User: What surface of the target, a histidine phosphatase family protein from Actinomycetota, does this antibody Fv cover?

Target: MELWLIRHALPVRIDGGAAPADPGLAAEGMEQADHLASWWAGFGADRVYSSPMRRAQDTARPLAAALDVEITTVASLREFDAHLPTYIPIEELRADPVAWQEAVDAWLSPEAEDSRQEFRRTVVATIDAIATDHRGERVAVVCHGGVINAYLSQVIDLPGTMFFEPAYTSVSRVLASDGYRQLVSLNETAHLGRLVLPSTAR

Starting antibody: VH: EVQLQQSGPELVKPGASVKMSCKASGYSLLLSELNWVKQSHGKSLEWIGRISLDSGNTFYNQKFKGKATLTVDKSSRTAHMELRSLTSADSALYFCVRVYQLMFVINEYWGQGTTVTVSS VL: DILLTQSPAILSVSPGERVSFSCRASQSVETLLHWYQQRTNGSPRLVIKYAKRLQSGIPSRFSGSGSGTDFTLSINSVESEDIADYYCQQIKQAPYTFGGGTKLEIK

A model of the two together, with the target as the first chain:
Amino acid sequence: MELWLIRHALPVRIDGGAAPADPGLAAEGMEQADHLASWWAGFGADRVYSSPMRRAQDTARPLAAALDVEITTVASLREFDAHLPTYIPIEELRADPVAWQEAVDAWLSPEAEDSRQEFRRTVVATIDAIATDHRGERVAVVCHGGVINAYLSQVIDLPGTMFFEPAYTSVSRVLASDGYRQLVSLNETAHLGRLVLPSTAR
Amino acid sequence: EVQLQQSGPELVKPGASVKMSCKASGYSLLLSELNWVKQSHGKSLEWIGRISLDSGNTFYNQKFKGKATLTVDKSSRTAHMELRSLTSADSALYFCVRVYQLMFVINEYWGQGTTVTVSS
Amino acid sequence: DILLTQSPAILSVSPGERVSFSCRASQSVETLLHWYQQRTNGSPRLVIKYAKRLQSGIPSRFSGSGSGTDFTLSINSVESEDIADYYCQQIKQAPYTFGGGTKLEIK
Repeated sequence: MELWLIRHALPVRIDGGAAPADPGLAAEGMEQADHLASWWAGFGADRVYSSPMRRAQDTARPLAAALDVEITTVASLREFDAHLPTYIPIEELRADPVAWQEAVDAWLSPEAEDSRQEFRRTVVATIDAIATDHRGERVAVVCHGGVINAYLSQVIDLPGTMFFEPAYTSVSRVLASDGYRQLVSLNETAHLGRLVLPSTAR
Repeated sequence: EVQLQQSGPELVKPGASVKMSCKASGYSLLLSELNWVKQSHGKSLEWIGRISLDSGNTFYNQKFKGKATLTVDKSSRTAHMELRSLTSADSALYFCVRVYQLMFVINEYWGQGTTVTVSS
Repeated sequence: DILLTQSPAILSVSPGERVSFSCRASQSVETLLHWYQQRTNGSPRLVIKYAKRLQSGIPSRFSGSGSGTDFTLSINSVESEDIADYYCQQIKQAPYTFGGGTKLEIK
């Protein structure tokens, strides 16, 4: 079977409220989601799974509609920070030298090792269960940068640190068979063409 | 090193207002969301609200709406809390707290507290 | 508001004994609960985060357990430096309420 691991499209920023932040897509994010659907639906997929978070659901919706399939929502596909009341897109962190240094220090911190491994174990179990349930099929999984890194680091035998930044609506493909996982491709964005993205603009 | 420096003790009369400060250093304004906590006589802790040092956006505990006003001066990296219409019930120790949650790193940095005494 | 009830109000134990602090939430907070220690004249400091994760720099004799509504902080061999007030706080939703505290005394 083949997995399409898809990062949600560009979301809006949320400054803290009473409840955990659950941003929807920015205007550019809606365009990204439409381009994802137009390009990738043409290859065909049998199933669409999604994180319950609004940004993932909104990204999955055009793709699922184009494929004429329903979205299966799975709670354990949530990002590791789903409980936080504030959402800051990674591009804003990267553009602020002090914030970026704090983010790099957090990514490399041994302090959170147990939490990183627990998250990774949960994600791996979740996505491997999806692969087992869909032998011979092609399945899109719309989720988050942390989820994609957690799963793919297991596939390529890395220590589970954030090893790359998936672009918004990027597709990373894995072939899965009995006890075997092969990374086919990483971070595909051909469907975006010449779209200028805040995180990838030069 | 992350540091929160709060303003000194305040002795004020009933009905007056008081404004205290919390100066933040050693971290980004973008990641600087300060919480305020009241500790009353008898050691009771109450969350008052929070403010983003970057945007100035606030969120209040309903109990403290109308009593507390949170503001920020980005150029000096200083947050302020004003308490108005003071009564003896407002006599307490007030903490500013930075909650740092990025990736899997979770830490809290507490200021030393500002004592407010409302005397008749 | 989510109410946190701590019990007992005072724990009085001998050095080297095991002690447990109880915190009960009025509704599920999942694992979104922190434990704090406050020594006399000090600021609160984080001891256990997210119900069970030991804060860096806190001795391994401290541990946390529980999820949902019932939470426990434990010290497996109490030392004199552990004399303090202990508070739980939920961080699931604002207002981020605290428990009433438990005072630890050494006989």

Expert: It covers helices bearing the target's Leu93, Glu102 and Phe119, and loops around Gly17 and His83. Numbering is sequential along each chain, and residues mentioned without a chain are the target's. Structures and binding effects alike are computed estimates, not measurements.

User: The first variant makes heavy-chain Y27R, S28A, L30E and E33M. Heavy-chain Tyr27 grazes Val98 and Glu102, Ser28 hydrogen-bonds to Asp96, Leu30 rests against Ile88 and Leu93, and Glu33 bonds to Thr86. Is predicted binding increased, decreased or unchanged?

Expert: Greatly decreased, with no reliable pose. Placing a charge against greasy side chains may contribute. The starting design stays the template, our best so far.

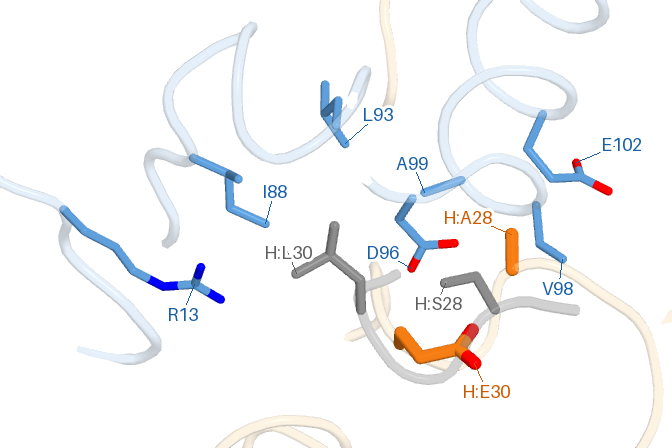
Heavy-chain L30E and S28A near Leu93 and Asp96, with old side chains gray, new ones orange and target residues blue. Dashes in these pictures mark polar contacts in a single prediction; only those that persist from model to model count as bonds in the text.

User: Heavy-chain Gln101 lies against Leu84. Does Q101E compromise predicted binding?

Expert: No, it improves it and becomes the template. The glutamate keeps Leu84 and hydrogen-bonds to His83, which probably outweighs two backbone hydrogen bonds lost at Glu102.

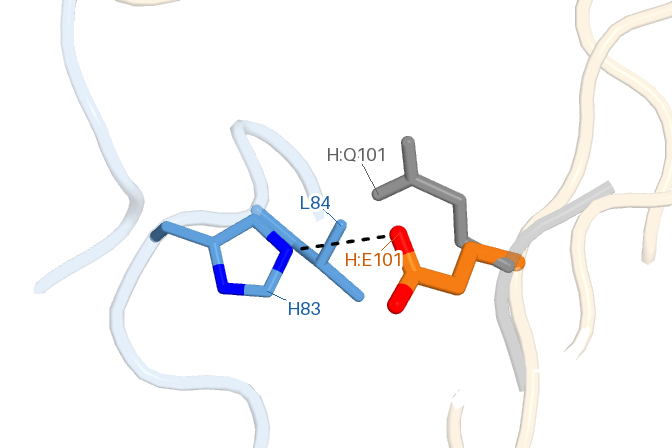
Heavy-chain Q101E beside His83 and Leu84.

User: Heavy-chain Leu30 meets Leu93, Glu33 bonds to Thr86, and Leu102 covers Ala103 and Ala106. Do heavy-chain L30G, E33R and L102N tighten or loosen the modelled complex?

Expert: They loosen it severely, leaving its arrangement uncertain. Losing two leucines plausibly strips away hydrophobic contact.

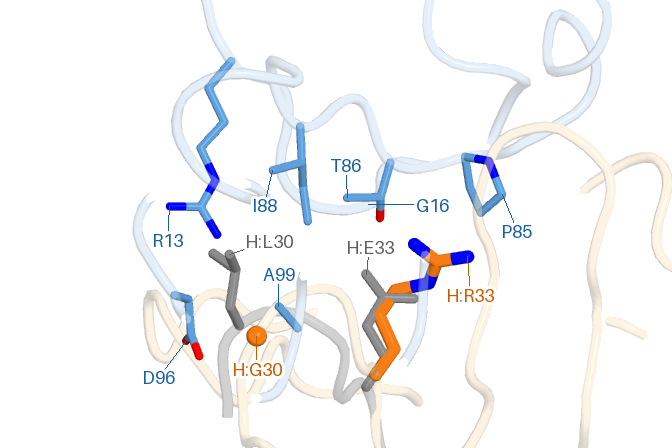
Heavy-chain L30G and E33R near Ile88 and Thr86, overlaid on the template's pose.

User: Heavy-chain L30I and L102G alter those same leucines, and light-chain S56Q replaces a serine touching Glu111. Is that a predicted gain, loss or neutral?

Expert: A large loss, without a dependable pose. Isoleucine stays hydrophobic, so I suspect the glycine, which has no side chain to cover the target's alanines.

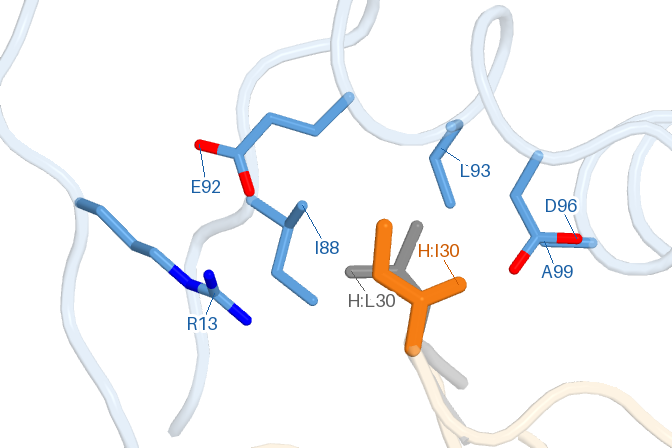
Heavy-chain L30I near Ile88 and Leu93.

User: Heavy-chain Asp54 pairs with Arg13, and heavy-chain Phe104 sits against Phe80 and Phe119. Light-chain Arg53 engages Ser115 and Glu118, and light-chain Lys92 brushes Pro20. Up, down or flat: predicted binding after heavy-chain D54G and F104W with light-chain R53K and K92R?

Expert: Flat, so the template stays. The Arg13 salt bridge and Ser115 hydrogen bond go, but tryptophan keeps the aromatic contacts and lysine still pairs with Glu118, which may suffice.

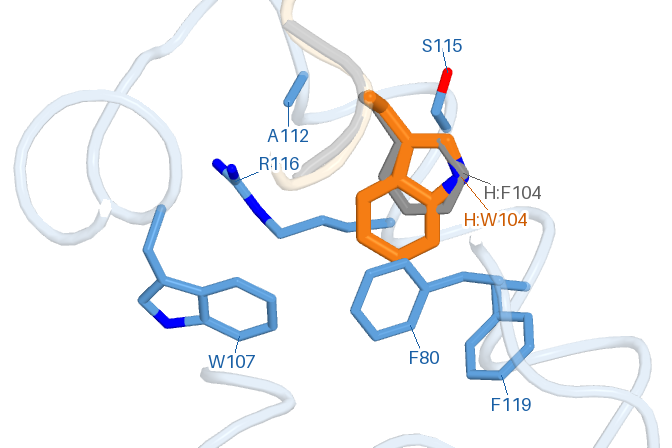
Heavy-chain F104W among Phe80, Arg116 and Phe119.

User: Heavy-chain Ser28 bonds to Asp96, Arg98 to Glu102, and Glu101 to His83. How would you classify the predicted effect of heavy-chain S28D, R98I and E101P, plus light-chain R53K at the Ser115 and Glu118 contact?

Expert: Binding is sharply decreased, and no pose is trustworthy. Adding an acid and removing a base beside an acidic patch probably hurts.

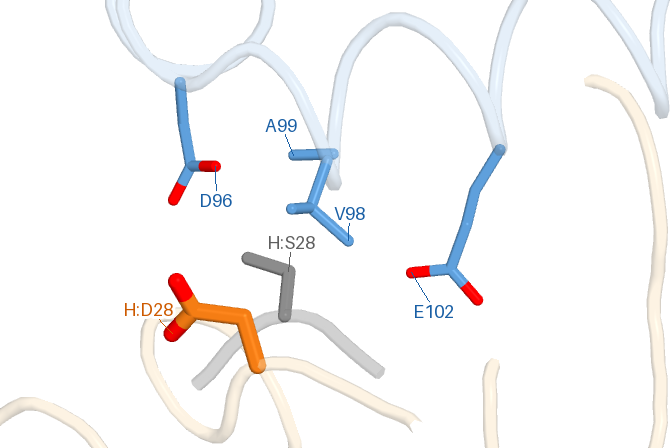
Heavy-chain S28D near Asp96 and Glu102, overlaid on the template's pose.

User: Does heavy-chain D54E alone, lengthening the partner of Arg13, compromise predicted binding?

Expert: No, it roughly matches the template, which stays. The salt bridge disappears, suggesting that it contributes little.

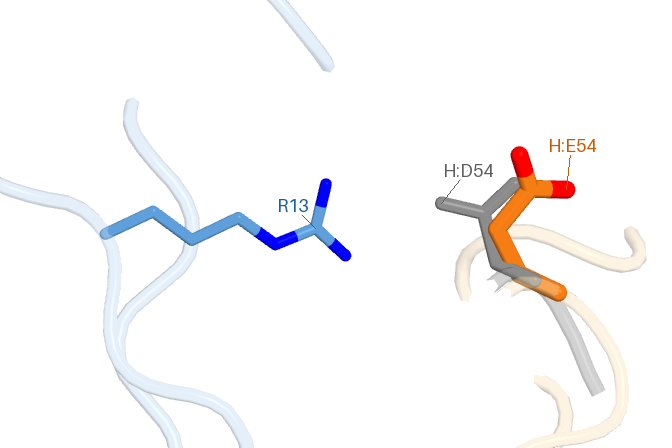
Heavy-chain D54E near Arg13.

User: Heavy-chain Leu30 and Leu31 share Leu93, and heavy-chain Phe59 covers Gly17 and Ala18. In the model, do L30P, L31P and F59L tighten or loosen the complex?

Expert: They loosen it. The prolines merely skim Leu93 and Ala99 or shift to Ile88, and the new leucine keeps only Ala18. Reduced hydrophobic coverage is a likely cause.

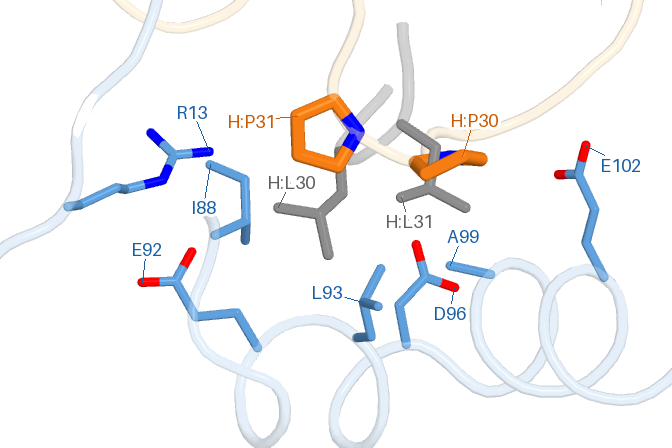
Heavy-chain L30P and L31P near Ile88, Leu93 and Ala99.

User: Heavy-chain Leu31 touches Leu93 and Ala99, Tyr100 has no stable contact, and Leu102 covers Ala103 and Ala106. What label fits heavy-chain L31P, Y100R and L102S: gain, loss or neutral?

Expert: A large predicted loss, with no credible pose. Two leucines go again, which could mask whatever the arginine does.

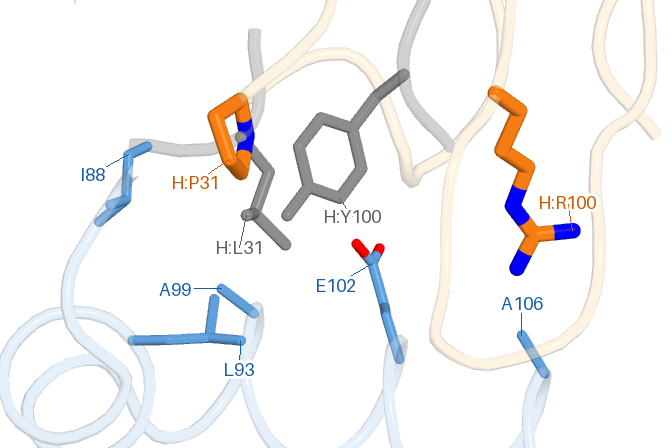
Heavy-chain L31P and Y100R near Leu93 and Glu102.

User: Heavy-chain Glu101 bonds to His83 and heavy-chain Phe104 meets Phe119, while light-chain Lys49 pairs with Glu111 and light-chain Lys92 brushes Pro20. Is computed binding up, down or flat after heavy-chain E101P and F104R with light-chain K49S and K92R?

Expert: Down. The glutamate's hydrogen bond and the Glu111 salt bridge vanish. Heavy-chain Arg104 reaches Phe80 and His83 but abandons Phe119, so charge seems a poor substitute for a ring here.

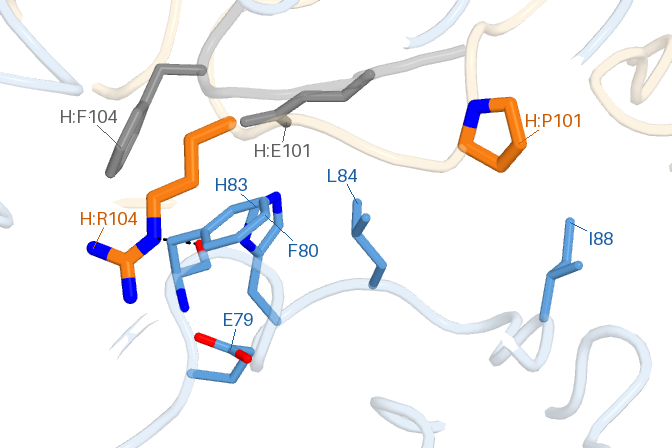
Heavy-chain F104R and E101P near Phe80 and His83, with the template overlaid on the new pose.

User: Heavy-chain Ser28 contacts Asp96, Leu31 contacts Leu93, and Asp54 contacts Arg13, while light-chain Tyr50 bonds to His83. Do heavy-chain S28G, L31D and D54N with light-chain Y50G increase, decrease or preserve predicted binding?

Expert: They decrease it greatly. The pose shifts, the asparagine only grazes Asp15, and the other three lose steady contact. Aspartate probably suits neither greasy Leu93 nor acidic Glu102.

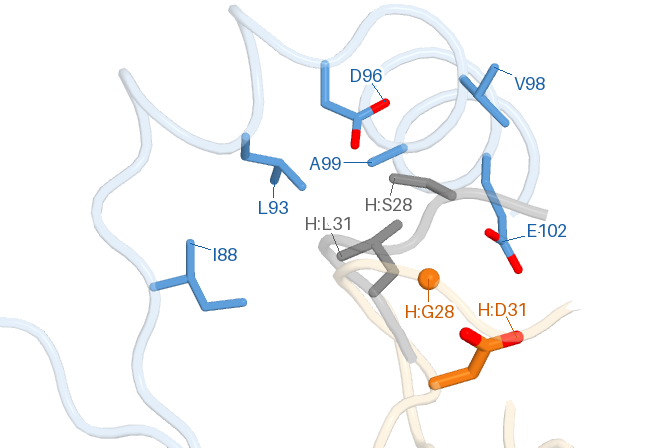
Heavy-chain S28G and L31D near Leu93, Asp96 and Glu102.

User: Heavy-chain Tyr27 skims Val98, heavy-chain Arg50 bonds to the Gly17 backbone, and light-chain Gln93 skims Ala18. Do heavy-chain Y27R and R50Y with light-chain Q93M compromise predicted binding?

Expert: No, they about match the template, which stays. Tyrosine preserves the backbone bond, and the other two positions remain peripheral, perhaps explaining the tolerance.

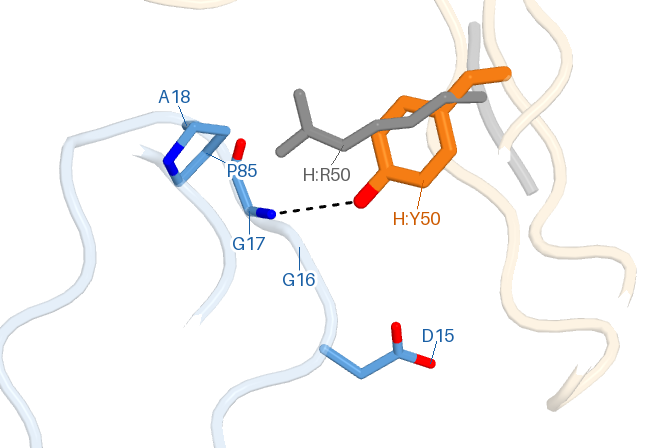
Heavy-chain R50Y beside Gly16, Gly17 and Pro85.

User: Heavy-chain Ser55 bonds to Asp15, heavy-chain Tyr100 lacks a steady partner, and light-chain Lys92 and Gln93 brush Pro20 and Ala18. Do heavy-chain S55T and Y100R with light-chain K92R and Q93L tighten or loosen the modelled complex?

Expert: They tighten it, giving a new template. The Asp15 bond goes, but heavy-chain Arg100 forms a salt bridge with Glu102, and light-chain Leu93 settles against Ala18 and Ala19. Either could help, though neither is tested alone.

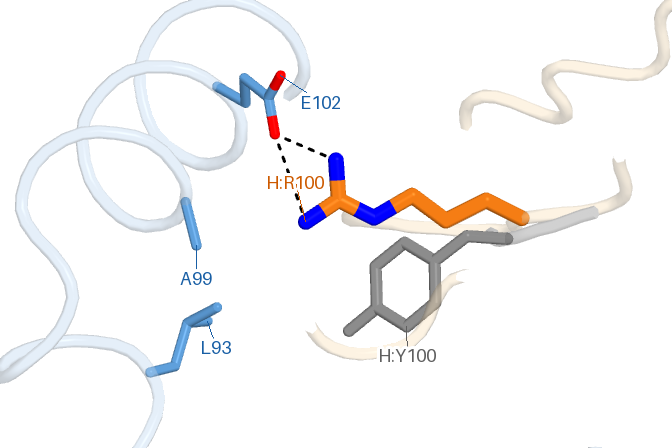
Heavy-chain Y100R near Glu102.

User: Heavy-chain Ser32 and Ser52 lack stable contacts, while heavy-chain Phe104 touches Phe80, Trp107 and Phe119. Are S32H, S52R and F104W a predicted gain, loss or neutral?

Expert: A gain, and all are kept. The histidine hydrogen-bonds to Glu102, a possible reason. The tryptophan retains Phe80 and Phe119 but loses Trp107, and the arginine sits near like-charged Arg13, so their contacts show no obvious benefit.

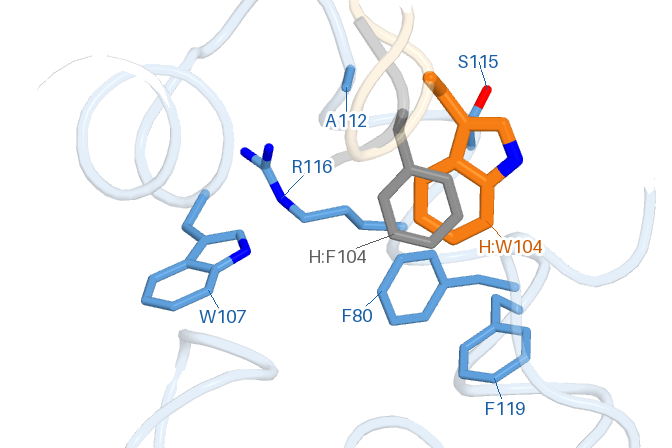
Heavy-chain F104W among Phe80, Trp107 and Phe119.

User: Which design is best overall?

Expert: That one, predicted to bind far better than the start, with a confidently modelled interface. It carries heavy-chain S32H, S52R, S55T, Y100R, Q101E and F104W, and light-chain K92R and Q93L.

Its sequence: VH: EVQLQQSGPELVKPGASVKMSCKASGYSLLLHELNWVKQSHGKSLEWIGRIRLDTGNTFYNQKFKGKATLTVDKSSRTAHMELRSLTSADSALYFCVRVRELMWVINEYWGQGTTVTVSS VL: DILLTQSPAILSVSPGERVSFSCRASQSVETLLHWYQQRTNGSPRLVIKYAKRLQSGIPSRFSGSGSGTDFTLSINSVESEDIADYYCQQIRLAPYTFGGGTKLEIK

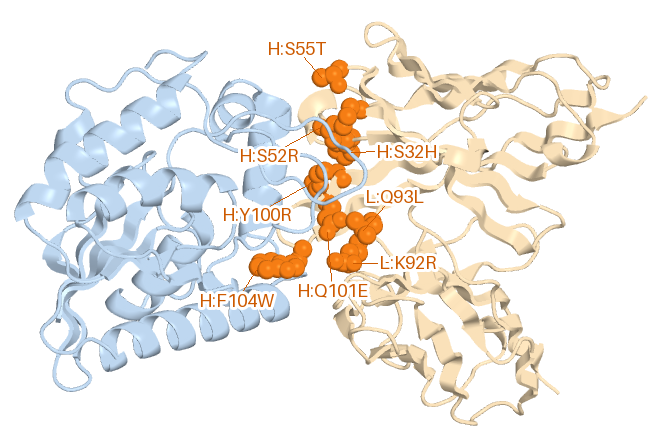
The final complex, with target pale blue, antibody pale orange and changed side chains as orange spheres.

User: What does this target want from a binder?

Expert: The predictions favor a hydrophobic core: heavy-chain leucines at 30 and 31 against Leu93 and Ala99, another at 102 over Ala103 and Ala106, and an aromatic at 104 against Phe80 and Phe119. Around it, they favor heavy-chain Glu101 for His83, heavy-chain Arg100 and His32 for Glu102, light-chain bases for Glu111 and Glu118, and light-chain Leu93 over Ala18. Only Q101E shows its benefit in isolation, and the Arg13 salt bridge appears dispensable. They disfavor replacing the heavy-chain leucines with glycine, proline or polar residues, and adding acids near Asp96 and Glu102.